The target was a phage-related protein from Leifsonia, or possibly one domain of it. Its site comprised an exposed strand edge, the helix alongside and the surrounding loops.

Target sequence: MRTDAVFTASILIPLARDPLSLNLRLHWRTVAKHTKIWREFAATQAARFPHLGCCTVTLTWHVLDRRRRDADNLFRLCKALCDGLVDAGVTLDDTPHLMDKHCRILVEDRRLHPSAWMTLTIEQVPA

Starting minibinder, 63 residues: MSLYDYMPLLPYRIRKLKIGDNEVVALSIIDDPNDPEPKIYAMYVDKKTGKLKTKEISKEELQ

Modelled complex:
């Protein structure tokens, strides 16, 4: 056991765009479909995670240009992913003191990357 | 440690990875302090069952 280390995980999500973005006007069936897909995706990835007690979860959208984007629009996808983490038993619930959720946008060098993508990072918070 | 550190050229390389005949749809890195080093998992859709599955892979398999 490495003393002083905490559990971390990084999940590469091959999404160039957010299918649940809050700036989209989506039919409720489409919202339900994508919510189920991404919740199950996160639960499957997290099936191998231990129970963390408390954690910080960050959804990062890696974009290739500086167009104006609102990171708040990522919260529906972030919520679906975090519900999957709870389904897998990573934390007991998604309340703020158990799971601190963040959405951010990071501009990447388009000369190095042919497309945008997303990552979900999870870091245990010691009690 | 993040997936970016292992795959700076990123998601198009993940699309070239296969587990048998199944295309990989995601990667994760899990850094559990109870283990001596981080582990890498590939997620795929199993064509026989239609279910999401994961398999541990090595760094060499990402190259």

The binder's first strand paired with the target backbone at Thr8, Ser10 and Leu12, and the loop after it reached target Arg2. Its other strands met the target helix, while its own first helix lay near target Leu12 and Trp117. All structures and outcomes described here were computed, not measured. Substitutions always refer to the binder.

Once Tyr12Glu and Ile30Val were introduced, the predicted interaction strengthened over the starting design, and this candidate became the current lead. In the binder helix, Glu12 rested against target Pro114 as tyrosine had. On the first strand, Val30 kept isoleucine's contacts with target Phe7 and Phe49. With the partners unchanged, the contacts did not explain the gain.

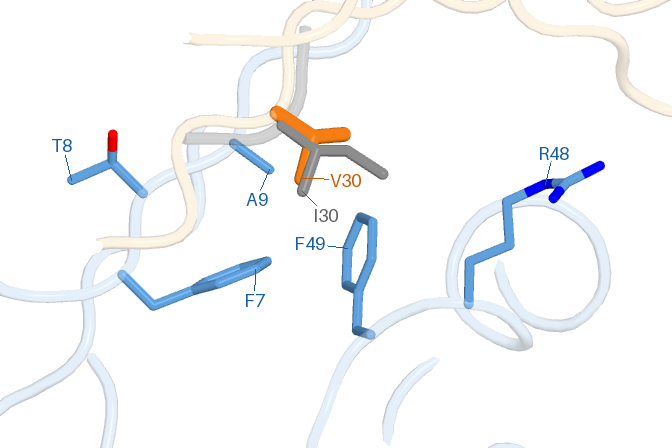
Ile30Val near target Phe7 and Phe49, with the old side chain in gray, the new one in orange and target residues in blue. Dashes in these pictures mark polar contacts in a single prediction; only those that persist from model to model count as bonds in the text.

The candidate adding Leu27Ala, Ser28Ala and Met43Leu gave a predicted affinity gain and became the current lead. Ala27 preserved the backbone pairing with target Leu12. Ala28 traded serine's hydrogen bond to target Gln45 for packing, still touching target Ile11. On the second strand, Leu43 covered target Phe41, Thr44 and Gln45 as methionine had. Compact nonpolar side chains may have seated the sheet better, though no substitution was isolated.

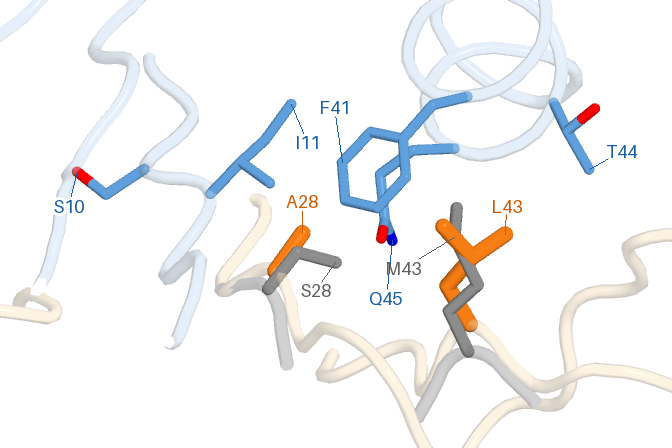
Met43Leu and Ser28Ala with target Ile11, Phe41, Thr44 and Gln45.

Ala28Leu and Ile29Phe were expected to weaken the complex and were not kept. Leu28 met target Arg48 and Phe49 instead of Ile11 and Gln45, and binder Val30 lost target Phe49. Phe29 retained the backbone bond to target Ser10 and added packing there. Leucine may have been too large for the space alanine occupied.

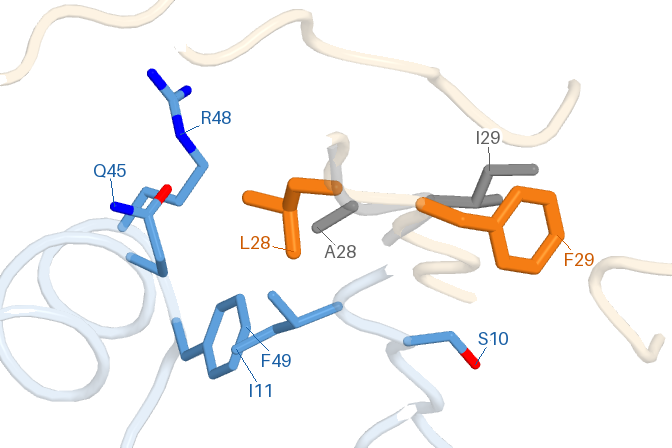
Ala28Leu and Ile29Phe with target Ser10, Ile11, Gln45, Arg48 and Phe49.

Following Tyr4Glu, Val25Leu and Tyr41Phe, modelled binding was about the same, so the current lead stood. Neither residue at position 4 had a steady partner, and Leu25 only grazed target Phe41, where valine had packed. Binder Phe41 kept the backbone hydrogen bond with target Gln45 and the packing against target Arg48, suggesting that the tyrosine hydroxyl was dispensable.

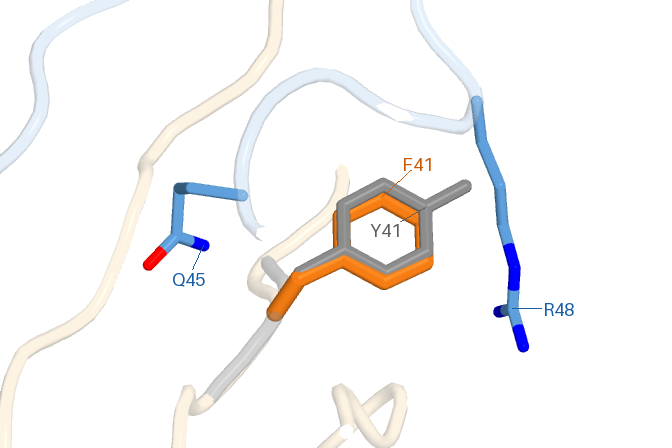
Tyr41Phe beside target Gln45 and Arg48.

Once Asp32Glu, Glu37Gln and Leu43Met were made, the predicted interaction weakened greatly, and the candidate was dropped. In the binder loop, Glu32 still touched target Phe7 but lacked aspartate's backbone hydrogen bond with target Arg2, which position 37 also ceased to brush. Met43 kept leucine's partners. A longer side chain at 32 and one less negative charge may have unsettled the loop beside that arginine.

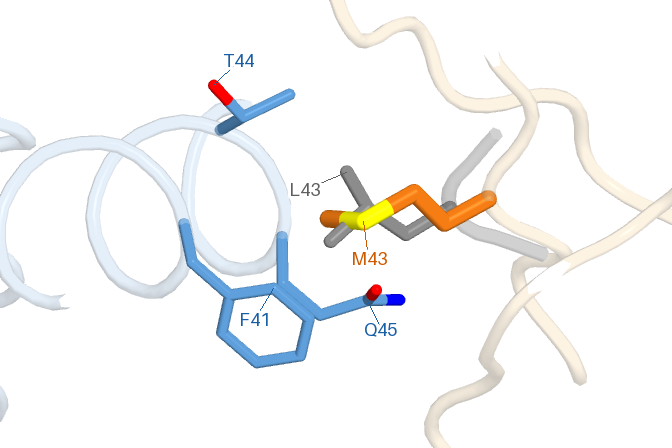
Leu43Met against target Phe41, Thr44 and Gln45.

Combining Ala27Leu, Val30Ala and Leu43Phe brought a large loss of predicted affinity, and none was retained. Positions 27 and 30 kept their partners, but Phe43 lost target Thr44 and the binder shifted. Its helix left target Pro114 and Trp117 and picked up target His34 and Trp38. A rigid ring at 43, with less bulk at 30, may have tilted the sheet.

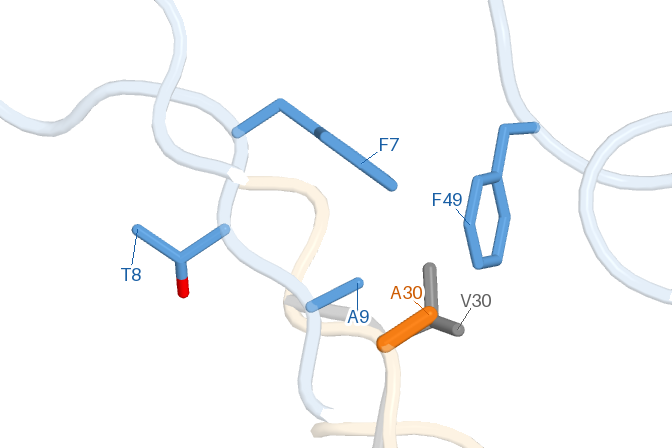
Val30Ala near target Phe7, Ala9 and Phe49.

Glu12Met, Ala27His and Leu43Thr were expected to weaken the complex, leaving the current lead in place. Met12 lost target Pro114, while His27 added packing against target Leu12. Thr43 formed a hydrogen bond to target Gln45 but gave up target Phe41 and Thr44. The new polar contact plausibly failed to replace leucine's broader cover of the target helix.

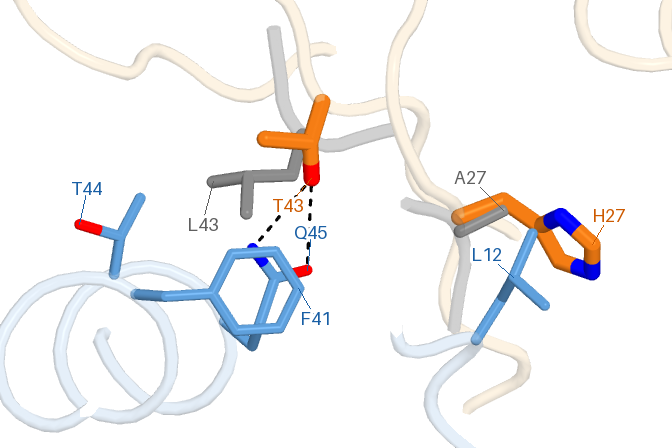
Ala27His and Leu43Thr with target Leu12, Phe41, Thr44 and Gln45.

Following Leu3Asn, Pro33Lys and Lys55Arg, computed binding was impaired, and the candidate was set aside. Asn3 lost target Ser10, and Arg55 lost a faint touch on target Arg48. Pro33 had nestled against target Arg2, Ala5, Val6 and Phe7, whereas lysine reached only Val6, moving its backbone bond there from Arg2. Proline's ring may have both shaped the loop and supplied its packing surface.

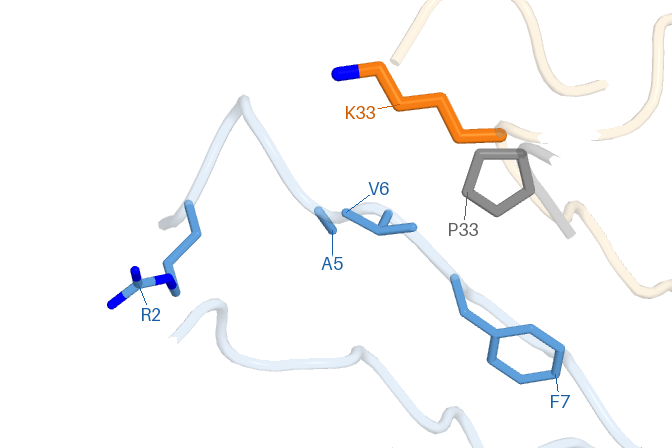
Pro33Lys among target Arg2, Ala5, Val6 and Phe7.

With Asp32Gln, Asn34Phe and Lys55Met introduced, the modelled interaction weakened sharply, so these were discarded. Gln32 stayed against target Phe7 but lost the backbone hydrogen bond with target Arg2, and neighbouring binder Pro33 slipped off target Phe7. Positions 34 and 55 lost only glancing contacts. As with Glu32, the result suggested that this loop suited the short, acidic aspartate.

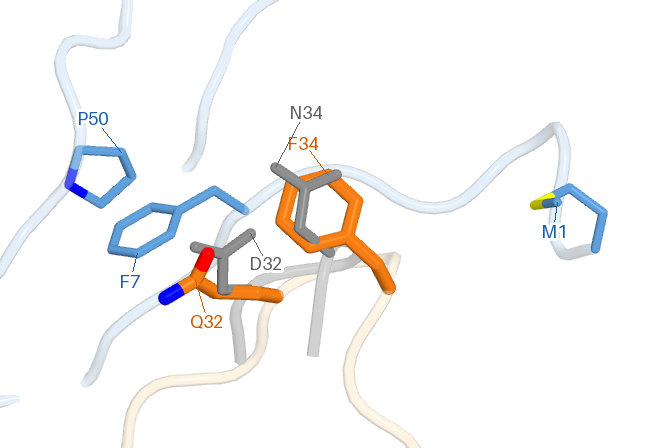
Asp32Gln and Asn34Phe with target Met1, Phe7 and Pro50.

The Leu3Trp and Glu12Met candidate showed a predicted affinity loss and was not carried forward. Trp3 kept target Ser10 and also reached target Leu12, and Met12 this time stayed on target Pro114. Binder Ile14 lost target Pro14, but the contacts offered no clear explanation.

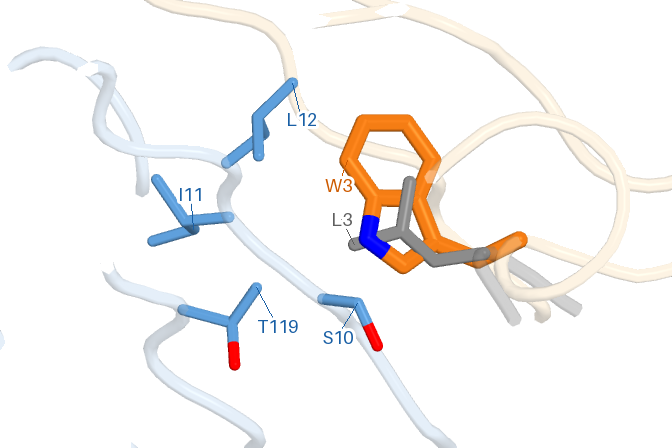
Leu3Trp near target Ser10, Leu12 and Thr119.

Ala26Trp, Tyr41Lys and Thr54Tyr were expected to weaken the complex severely and were rejected. In the current lead, Ala26 sat against target Phe41, Tyr41 lay along target Arg48, and Thr54 on the third strand hydrogen-bonded to that arginine. The candidate could not be placed reliably, so its contacts were unknown. Crowding by tryptophan and repulsion between lysine and arginine were both possible.

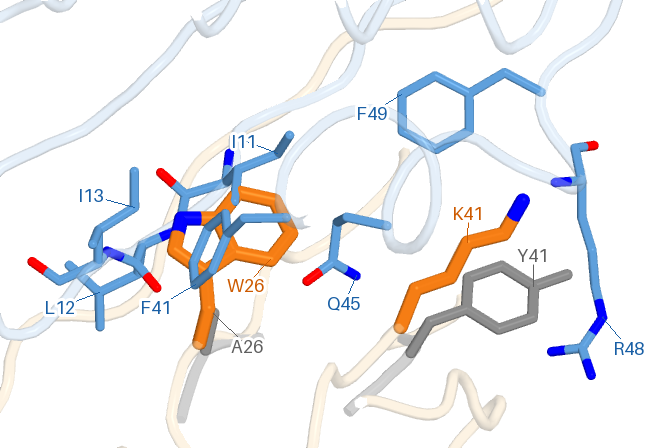
Ala26Trp and Tyr41Lys laid onto the earlier design's pose, near target Ile13, Phe41, Gln45 and Arg48.

Following Glu12Asp, Ala26Val and Asn34Gln, predicted binding was greatly impaired, and the current lead remained. The old residues had touched target Pro114, Phe41 and, faintly, Met1, respectively, but the new complex had no dependable arrangement. This candidate and the previous one both enlarged Ala26, hinting that even valine exceeded the room there.

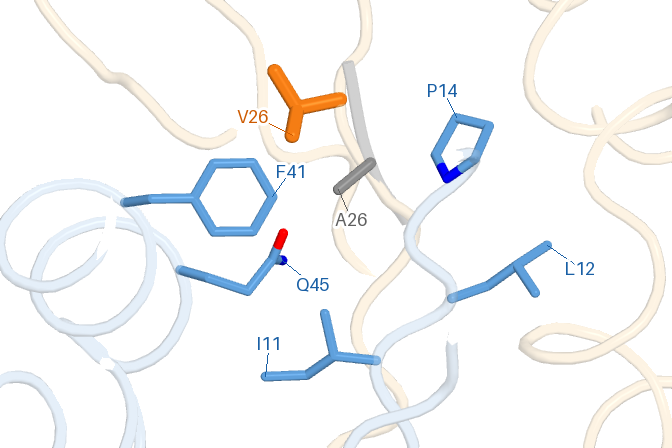
Ala26Val laid onto the earlier design's pose, near target Ile11, Pro14 and Phe41.

Once Pro8Gly, Pro11Ile and Tyr41Phe were introduced, the predicted interaction strengthened, and all three entered the current lead. Binder Pro11 had packed against target Trp117 alone, whereas isoleucine also reached target Leu12 and Pro14. Gly8 only brushed target His113, as proline had, and binder Phe41 kept tyrosine's contacts. Nearby, binder Glu12 gained packing with target His113, and binder Arg15 bonded to the backbone of target Ser115. Fuller cover of a hydrophobic patch was a likely contributor, although removing the prolines may also have relaxed the helix.

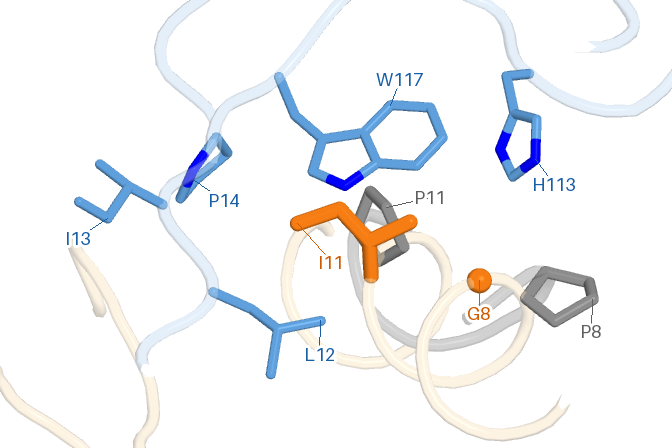
Pro11Ile and Pro8Gly with target Leu12, Pro14, His113 and Trp117.

The candidate with Tyr4Glu, Ile11Ala and Asp31Lys suffered a large predicted affinity loss and was dropped. Glu4 lacked the hydrogen bond that Tyr4 now made to target Glu108, and Ala11 retained only target Trp117. Lys31 kept the backbone pairing with target Thr8 but lost aspartate's salt bridge to target Arg2. Reversed charge and a less covered hydrophobic patch could each have contributed.

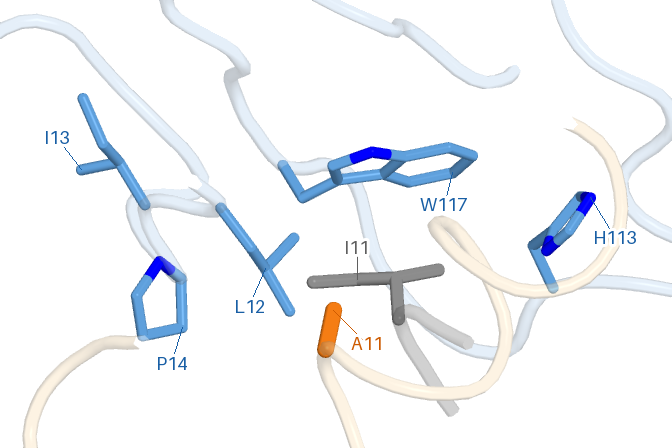
Ile11Ala beside target Leu12, Pro14 and Trp117.

Ile11Ser, Asp31Asn and Leu52Glu were expected to weaken the complex greatly and were not adopted. Ser11 merely skimmed target Leu12. Asn31 preserved the backbone pairing but, being neutral, made no salt bridge to target Arg2. On the third strand, Glu52 kept target Thr44 and lost target Phe41. Polar side chains at 11 and 52 probably suited those nonpolar partners poorly, though their effect could not be separated from the lost charge.

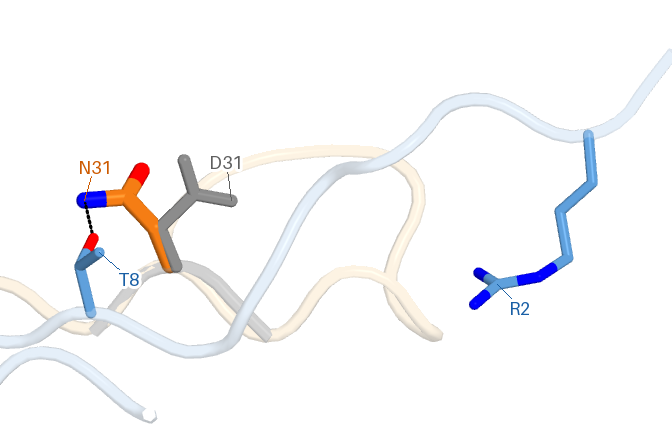
Asp31Asn with target Arg2 and Thr8.

Following Met7Ala and Ala26Gly, modelled binding was impaired, and the current lead was kept. Ala7 still touched target Leu12, but Gly26 exchanged alanine's packing against target Ile13 and Phe41 for glancing contacts. The binder helix also lost hydrogen bonds to target His113 and the backbone of target Ser115. Alongside the valine and tryptophan candidates, this suggested that a methyl group best filled position 26.

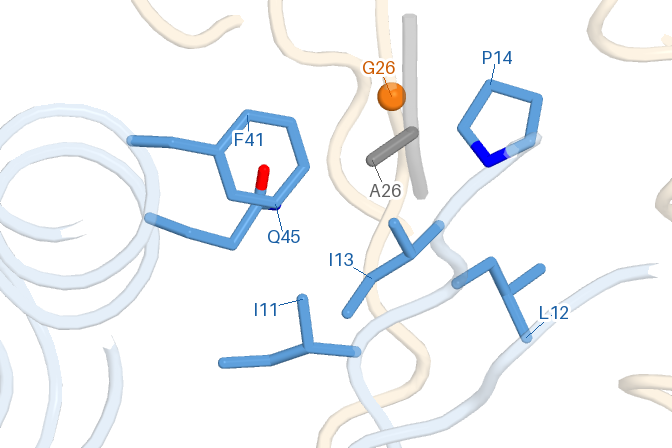
Ala26Gly among target Leu12, Ile13, Pro14, Phe41 and Gln45.

The best design overall came from the Pro8Gly, Pro11Ile and Tyr41Phe candidate, which also carried Tyr12Glu, Leu27Ala, Ser28Ala, Ile30Val and Met43Leu. It was predicted to bind far better than the start, with a confidently modelled interface.

Final sequence: MSLYDYMGLLIERIRKLKIGDNEVVAAAIVDDPNDPEPKIFALYVDKKTGKLKTKEISKEELQ

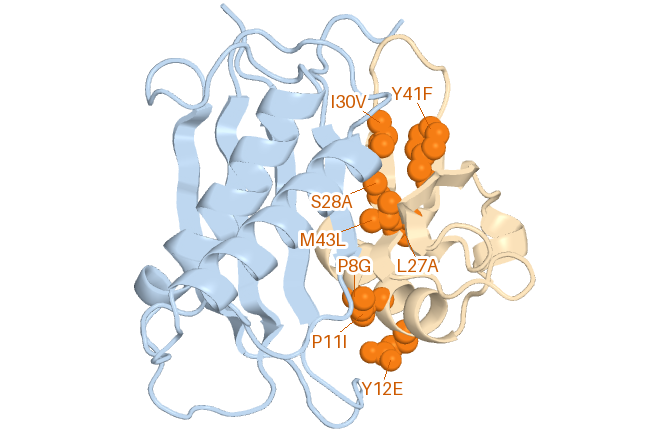
The whole final complex, with the target in pale blue, the binder in pale orange and side chains that differ from the start as orange spheres.

The predictions favored a binder that paired its backbone with the target strand through positions 27, 29 and 31, with compact side chains between: alanine at 26 and 28, and valine at 30. Near target Arg2 and Phe7, they preferred an acidic, proline-shaped stretch of Asp31, Asp32 and Pro33, with Asp31 supplying the salt bridge. The target helix was best served by binder Leu43 and Leu52, with an aromatic ring at binder position 41 and Thr54 meeting target Arg48. On the binder helix, they favored hydrophobic Ile11 across target Leu12, Pro14 and Trp117, with Glu12 and Arg15 bonding to the adjoining target loop.

Because every candidate combined substitutions, these preferences remained inferences. The changes to avoid, on the predicted evidence, were added bulk at 26 or 28, glycine at 26, a small or polar residue at 11, replacement of leucine at 43 or 52, and disruption of Asp31, Asp32 or Pro33.